Scientist: The target is a YCII-related domain-containing protein from Chitinophaga, possibly a single domain of it. The site spans a helical stretch, the strand that follows it and nearby loops. The binder is a nanobody.

Target sequence: MNYGQPHGVLLFFNRGKNWSREDRMAYLAAQTAFYGQLQQQGKVLQTSRLVHEEGLFVSLSISSDTELCTILANDPAIQAEVSQVIHAVPVTF

Starting nanobody: QVQLQESGGGLVQPGGSLRLSCAASGSTSRISVMGWYRQTPGNQRELVATIISDGSTKYADSLKGRFTISRENAENTVYLQMNSLKPEDTAIYYCKYMQVRRGGRVYDYWGQGTQVTVSS

The two are predicted to dock like this:
């Protein structure tokens, strides 16, 4: 992290190994709510469900890689293995 | 590559205790999450507890108070202390290690599992 500038990360998600579980839609909804709460805190700038339901894009404004680790550890769809990060791209805003 | 070595499972009577251990070796990262999941036959794996390299913890709501996760960062080892065990805690317990490396790269690793059986 460079001093005085926020870190940005673009996260791309796709289906996890448990995508076929019958309750996956509940976890996808919980995931959306999770990033919605982070948006209220100013940590998420944008969340977009991709054209097909299995993909998700999240734009994060975070202060450190430790914060990214914390966010991903608490993502309910990652915890349930319904979703996984396939790309994480550092950016400047 | 990261390798995970789980231990501490076994047979225990209801009301008993067990301590699970999972040691991560290889290309470990300072910034990581370790945790425990469990799986019963015919069901999906479910989260038990996680601990981040900064010491922050999270527990499945139903297990808080009976199970305690802890971590030894110098050894890249996570522990799960399981107290007041019940027959419904019978499962294969899996260690998970997730790391964030330079460039925001995210990697997940899983152990092979250790059996916990709670039976009289």
């Amino acid at each position: 992290m460079n001093y005085g500038q926020p870190h940005g990360v673009l996260l791309f998600f796709n289906r996890g190994k448990n995508w076929s579980r019958e309750d996956r839609m509940a976890y996808l909804a919980a995931q959306t709510a999770f990033y919605g709460q982070l948006q209220q805190q100013g940590k998420v700038l944008q969340t977009s469900r991709l054209v097909h339901e299995e993909g998700l894009f999240v734009s994060l404004s975070i202060s450190s890689d430790t914060e990214l680790c914390t966010i991903l550890a608490n993502d309910p769809a990652i915890q349930a293995e319904v979703s996984q990060v396939i790309h994480a791209v550092p950016v400047t805003f | 590559q990261v390798q995970l070595q789980e231990s501490g499972g076994g047979l225990v009577q209801p009301g008993g205790s067990l301590r699970l251990s999972c040691a991560a070796s290889g290309s470990t990262s300072r910034i990581s999450v370790m945790g425990w999941y469990r799986q019963t036959p015919g069901n999906q794996r479910e989260l038990v507890a996680t601990i981040i390299s900064d010491g922050s913890t999270k527990y499945a709501d139903s297990l808080k108070g009976r199970f305690t996760i802890s971590r030894e960062n110098a050894e890249n080892t996570v522990y799960l202390q399981m107290n007041s065990l019940k027959p419904e805690d019978t499962a294969i317990y899996y260690c998970k290690y997730m790391q964030v490396r330079r460039g925001g790269r995210v990697y997940d690793y899983w152990g092979q599992g250790t059996q916990v059986t709670v039976s009289s």

Colleague: All structures and outcomes here are computed rather than measured, so any statement about binding is a prediction from a modeled interface. Numbering runs sequentially along each chain, without an antibody scheme. The starting nanobody, our first incumbent, cannot be placed reliably on the target.

Scientist: What does p.Lys58Arg do in the binder's CDR2?

Colleague: It is computed to be unfavorable. Arginine keeps the positive charge and spreads it over a broader group, but neither design has a dependable pose, so contacts cannot explain the loss.

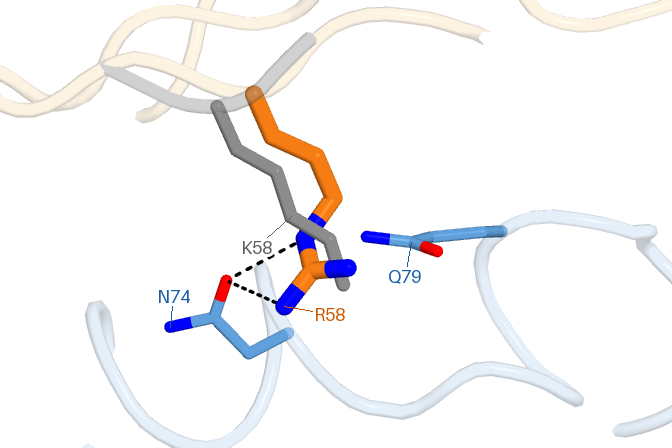
The binder's p.Lys58Arg change, with the old side chain gray, the new one orange, and target Asn74 and Gln79 blue. Each close-up shows one of several predicted models, with close polar atoms joined by dashes; the text follows the consensus of the predictions, so the two can differ.

Scientist: And p.Val106Ile, in CDR3?

Colleague: Predicted affinity is about the same. The branched hydrophobic side chain grows by a carbon, the placement stays uncertain, and the change is not kept.

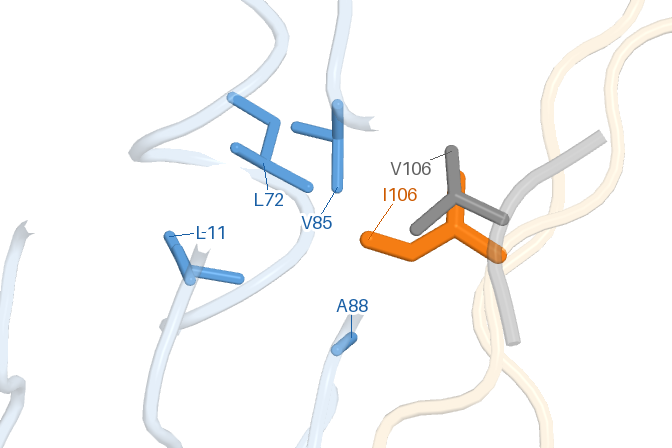
The p.Val106Ile change with target Leu11, Leu72, Val85 and Ala88.

Scientist: What about p.Asp54Thr in CDR2?

Colleague: That is a predicted loss. A negative charge gives way to a neutral, branched side chain with a hydroxyl, though without a reliable pose I cannot say which difference matters.

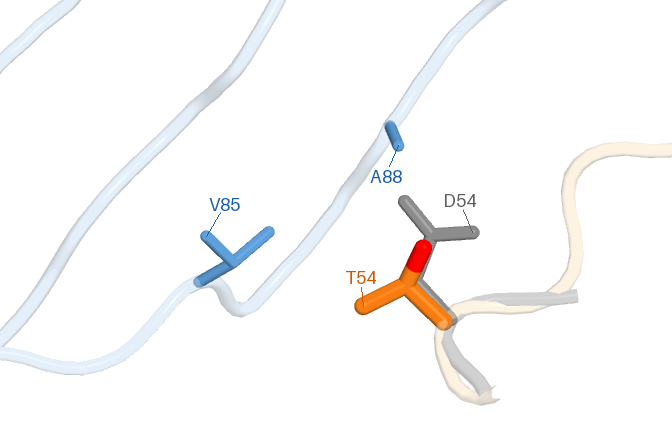
The p.Asp54Thr change with target Val85 and Ala88, the old binder laid onto the new pose.

Scientist: Suppose p.Ser32Ala in CDR1 comes with p.Val100Phe and p.Gly104Gln in CDR3.

Colleague: The prediction is essentially unchanged. Removing a hydroxyl from CDR1 and adding bulk to CDR3 leaves the binding mode unresolved, and the incumbent stays.

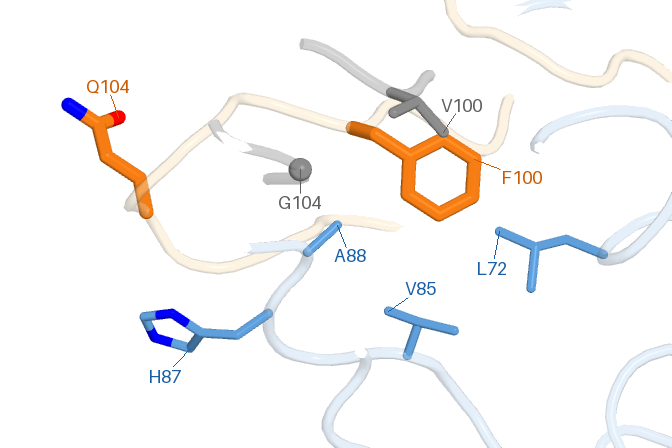
An overlay of p.Val100Phe and p.Gly104Gln with target Leu72, Val85, His87 and Ala88.

Scientist: How does p.Ile31Trp fare in CDR1?

Colleague: Predicted affinity is lower. The large indole may be harder to accommodate than isoleucine, but there is no trustworthy pose to check that against.

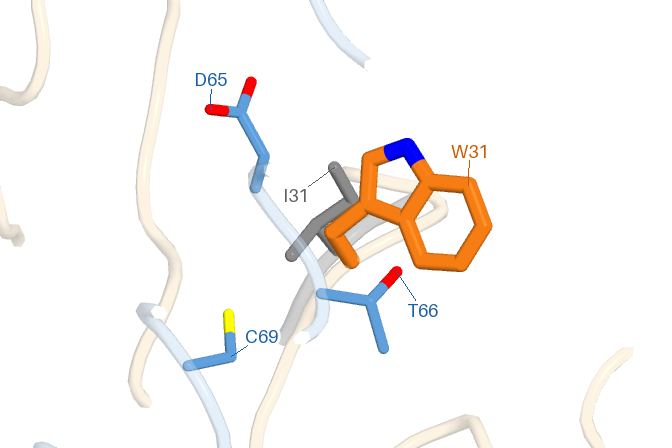
The p.Ile31Trp change with target Asp65, Thr66 and Cys69.

Scientist: And p.Met98Val in CDR3?

Colleague: It is computed to be unfavorable. Valine is shorter and less flexible than methionine, so lost reach is conceivable, although the contacts remain unknown.

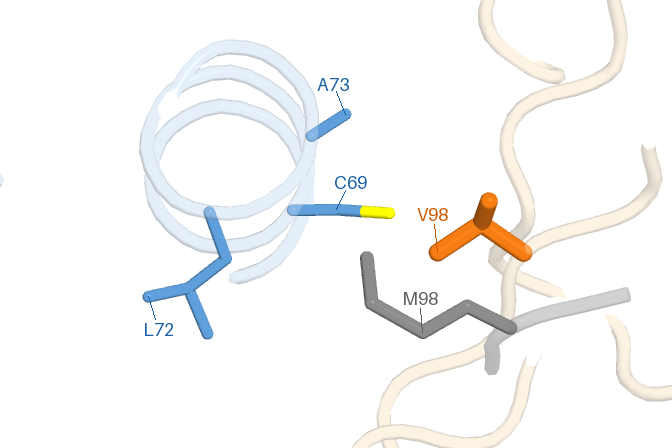
The p.Met98Val change with target Cys69, Leu72 and Ala73.

Scientist: What happens with p.Ser32Lys, p.Asp54Tyr and p.Lys58Arg together?

Colleague: They give a predicted loss. CDR1 and CDR2 become more positive and acquire an aromatic ring, yet the variant finds no convincing orientation. The arginine is unfavorable alone, but its share here is unclear.

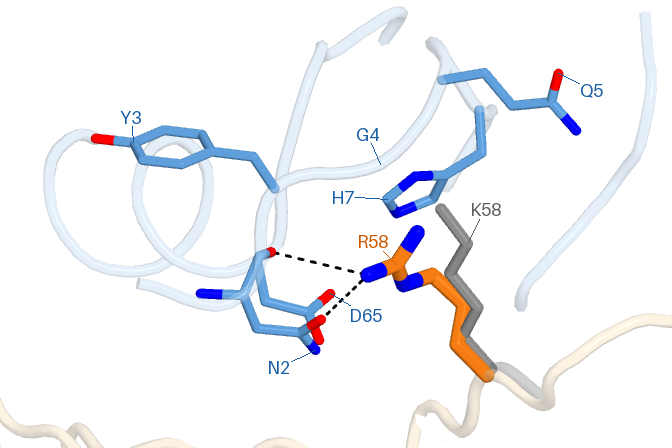
An overlay of p.Lys58Arg with target residues including Tyr3, Gln5, His7 and Asp65.

Scientist: What about p.Lys96Leu, at the base of CDR3?

Colleague: Predicted affinity falls. Leucine replaces a charged amine with plain hydrocarbon, ruling out any salt bridge from this position, but neither model is certain enough to identify a partner.

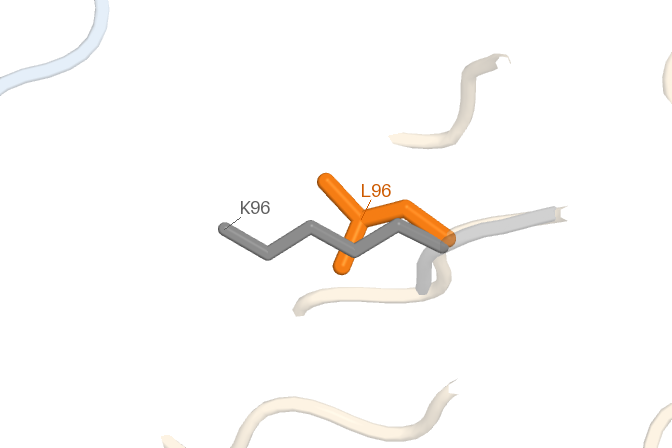
An overlay of p.Lys96Leu, with no target residue close enough to draw.

Scientist: How about changing every CDR, with p.Ile31Arg, p.Ile52Met and p.Gly104Val?

Colleague: The combination is computed to be unfavorable. It adds charge to CDR1, a more flexible side chain to CDR2 and a backbone restriction to CDR3. With the pose still doubtful, no contact accounts for the result.

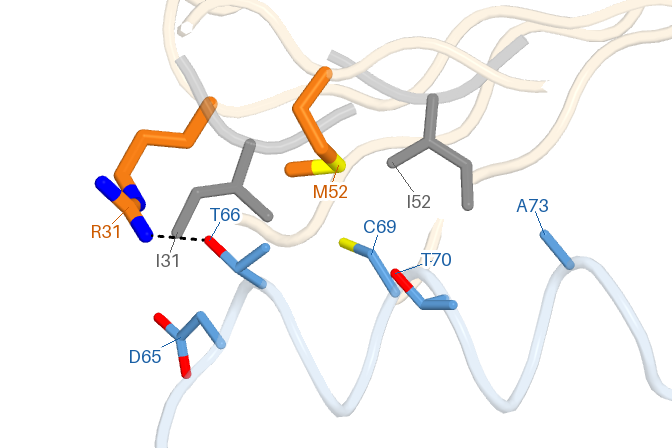
The p.Ile31Arg and p.Ile52Met changes with target Asp65, Thr66, Cys69, Thr70 and Ala73.

Scientist: And p.Ile52Phe, p.Lys58Gly and p.Lys96Arg?

Colleague: A predicted loss, so the starting design remains the incumbent. CDR2 gains a ring and loses a charge, while CDR3 swaps one cation for another. The placement is too uncertain to suggest a cause.

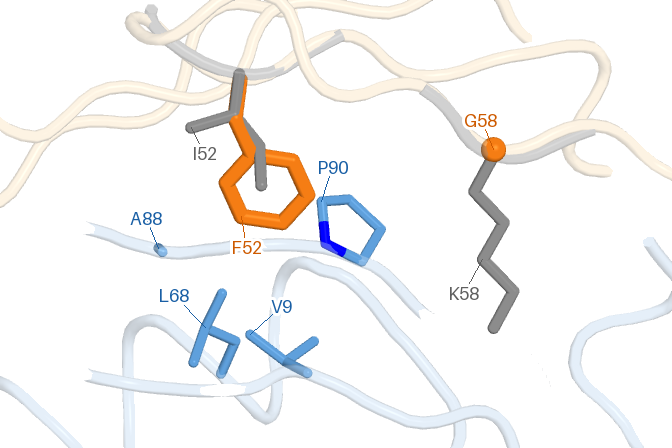
An overlay of p.Ile52Phe and p.Lys58Gly with target Val9, Leu68, Ala88 and Pro90.

Scientist: What does p.Gly104Ser do in CDR3?

Colleague: It brings a large predicted gain and becomes the incumbent. The nanobody now has a credible pose, in which its Ser104 hydrogen-bonds to target Asp65. A small polar side chain suits that carboxylate and may help anchor the loop. Elsewhere, binder Ile31, Val33, Met98 and Val100 lie against the target's helical surface from Asp65 to Ala73.

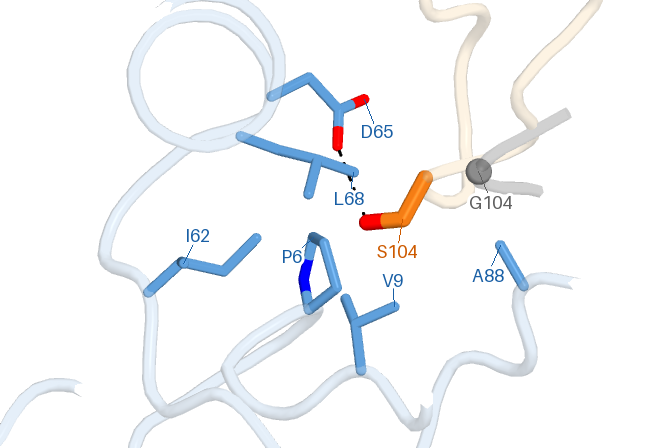
The p.Gly104Ser change with target residues including Ile62, Asp65, Leu68 and Ala88.

Scientist: From there, what about p.Ile31Tyr, p.Lys58Gln and p.Ser104Tyr?

Colleague: Predicted affinity is lower. Binder Tyr31 keeps isoleucine's packing against target Thr66 and Cys69 but loses Asp65, and binder Gln58 only grazes target Gln79, where lysine rests against it.

Binder Tyr104 reaches much further than serine. It touches target Pro6, Val9, Ser64, Asp65, Leu68 and Pro90, hydrogen-bonds to the backbone of Ile62 and Ser64, and bonds to Asp65 through its own backbone. The losses at the other positions may outweigh all this, but the changes cannot be judged separately.

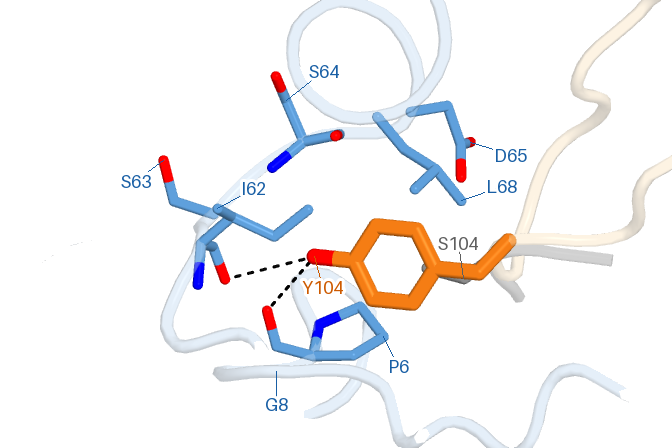
The p.Ser104Tyr change with target residues including Pro6, Ile62, Ser64, Asp65 and Leu68.

Scientist: How do p.Ile31Leu, p.Ser104Asp and p.Asp108Trp fare?

Colleague: They are computed to be strongly unfavorable. Binder Leu31 retains target Asp65 and Cys69 but loses Thr66. Binder Asp104 gives up serine's bond to Asp65, perhaps through charge repulsion, and pairs its backbone with that of target Ala88. Further along CDR3, Trp108 lies against target Ile78, whereas the aspartate just brushes Gln84.

The pose shifts too. Binder Val33 gains target Cys69, binder Met98 gains Ala73, and binder Gly103 also bonds to the Ala88 backbone. However, framework Tyr37 loses its hydrogen bonds to target Glu81 and the Gln79 backbone, along with its packing on Glu81, which could be the greater cost.

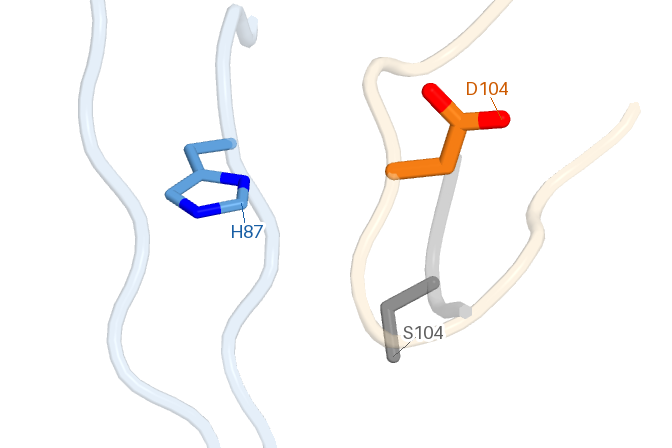
An overlay of p.Ser104Asp with target His87.

Scientist: And p.Ile31Arg, p.Val33Thr and p.Met98Glu?

Colleague: That is a large predicted loss, and the nanobody can no longer be placed with confidence. In the incumbent, Ile31 meets target Asp65, Thr66 and Cys69, Val33 meets target Ala73, and Met98 meets target Leu72. Making all of them polar or charged probably suits this partly hydrophobic surface poorly, since such groups are costly to remove from water.

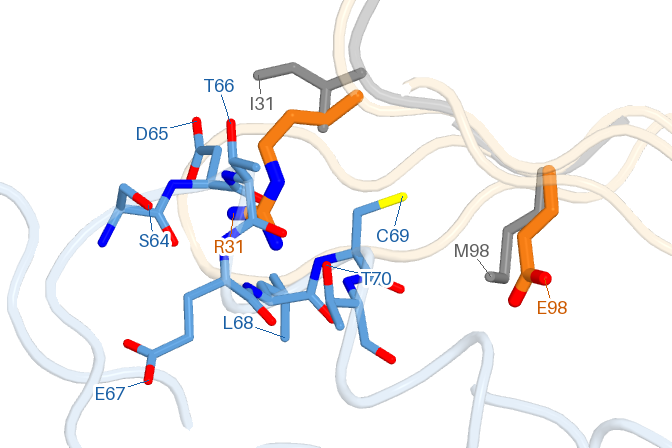
The p.Ile31Arg and p.Met98Glu changes laid onto the earlier pose, with target Ser64 through Thr70.

Scientist: What about p.Val33Ile alone, in CDR1?

Colleague: Predicted affinity holds about level, so the incumbent stays. Valine touches target Ala73, and the longer isoleucine reaches Cys69 and Leu72 as well. In the framework, Arg45 gains contact with target Lys17, while Tyr37 loses its hydrogen bond to target Glu81. These effects may cancel.

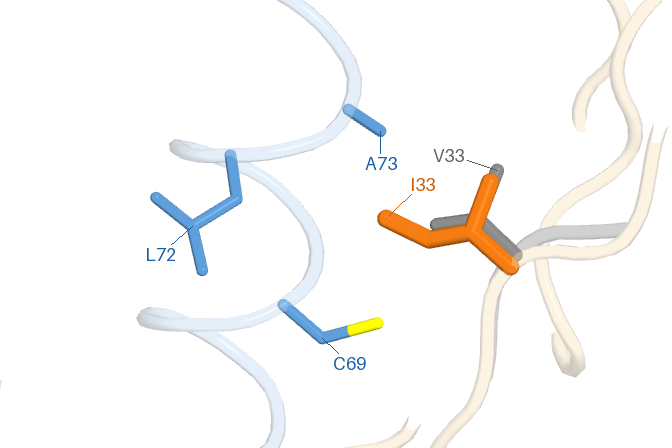
The p.Val33Ile change with target Cys69, Leu72 and Ala73.

Scientist: And if p.Val33Ile comes with p.Val100Ile and p.Ser104Gly?

Colleague: Predicted affinity is higher, and this variant becomes the incumbent. Binder Ile33 again spans target Cys69, Leu72 and Ala73. Binder Ile100 touches only Leu68, where valine also reaches Asp65 and Cys69. The restored Gly104 trades serine's bond to target Asp65 for a hydrogen bond between its backbone and that of Ala88.

The pose shifts, giving framework Glu46 a salt bridge with target Arg21 and bringing framework Leu47 against Gln79. Binder Ile52 moves from target Ala73 to Cys69, binder Ile31 leaves Cys69, and binder Gln44 loses its bond to target Ser20. The gain may come from this overall reseating, with no single change earning the credit.

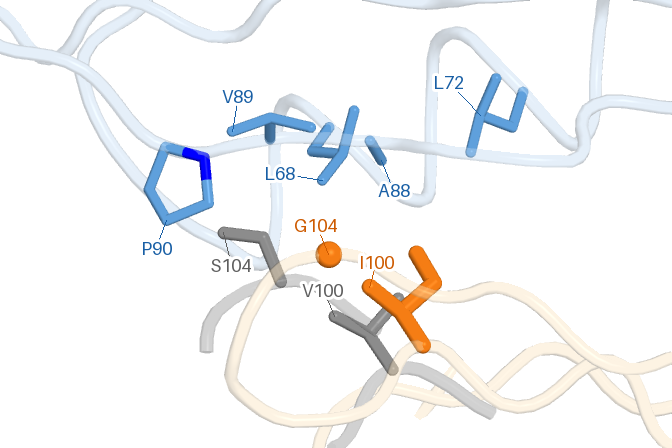
An overlay of p.Ser104Gly and p.Val100Ile with target Leu68, Leu72, Ala88, Val89 and Pro90.

Scientist: What does p.Arg105Pro do in CDR3?

Colleague: Predicted affinity is far lower. Arginine lies against target His87, whereas proline only skims Ile86 and His87. Binder Ile100 loses target Leu68, and the backbone bond to target Ala88 passes from binder Gly104 to Gly103. Proline restricts the backbone and lacks an amide hydrogen, so it plausibly distorts the loop's fit along the target strand.

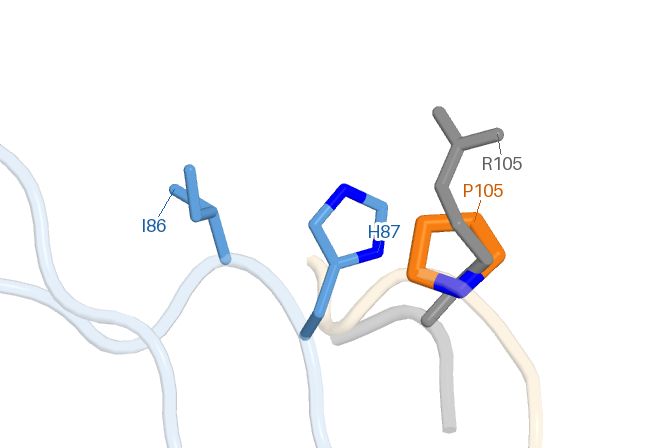
The p.Arg105Pro change with target Ile86 and His87.

Scientist: Which design comes out best overall?

Colleague: The one carrying p.Val33Ile and p.Val100Ile, with position 104 back to glycine. Those two added carbons are its only differences from the start, yet its predicted affinity is far higher and its modeled interface is confident.

Its sequence is: QVQLQESGGGLVQPGGSLRLSCAASGSTSRISIMGWYRQTPGNQRELVATIISDGSTKYADSLKGRFTISRENAENTVYLQMNSLKPEDTAIYYCKYMQIRRGGRVYDYWGQGTQVTVSS

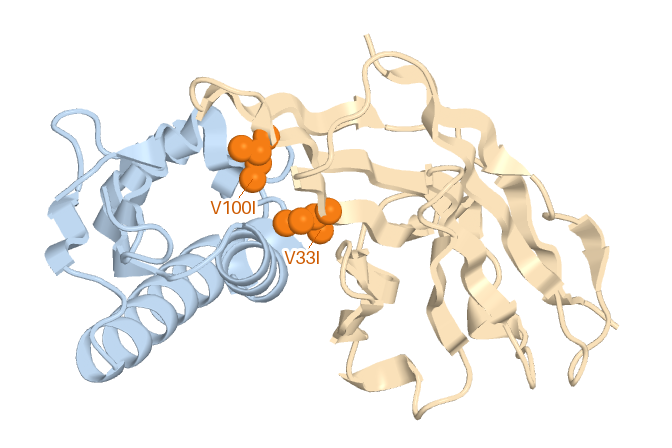
The whole final complex, with the target pale blue, the binder pale orange, and the side chains from p.Val33Ile and p.Val100Ile as orange spheres.

Scientist: So what does this target want from a binder?

Colleague: The predictions favor aliphatic side chains against its helical surface: binder Ile33 on target Cys69, Leu72 and Ala73, together with binder Ile100 on Leu68, supported by binder Ile31 and Ile52.

Along the strand, they favor a CDR3 that can pair backbones, binder Gly104 with target Ala88 and binder Val106 with target Ile86, while the binder's Met98 and Arg105 cover target Val85 and His87, respectively. Position 104 does best small, as serine with the original valines or glycine with both isoleucines.

The framework contributes polar contacts, with Tyr37 bonding to target Gln79 and Glu81 and Glu46 pairing with target Arg21. In CDR3, Lys96 forms a salt bridge with target Glu81, which argues for keeping that lysine.

The predictions disfavor proline at binder position 105, tryptophan at 31, valine at 98, leucine at 96, threonine at 54 and arginine at 58. They also weigh against making positions 31, 33 and 98 polar or charged together.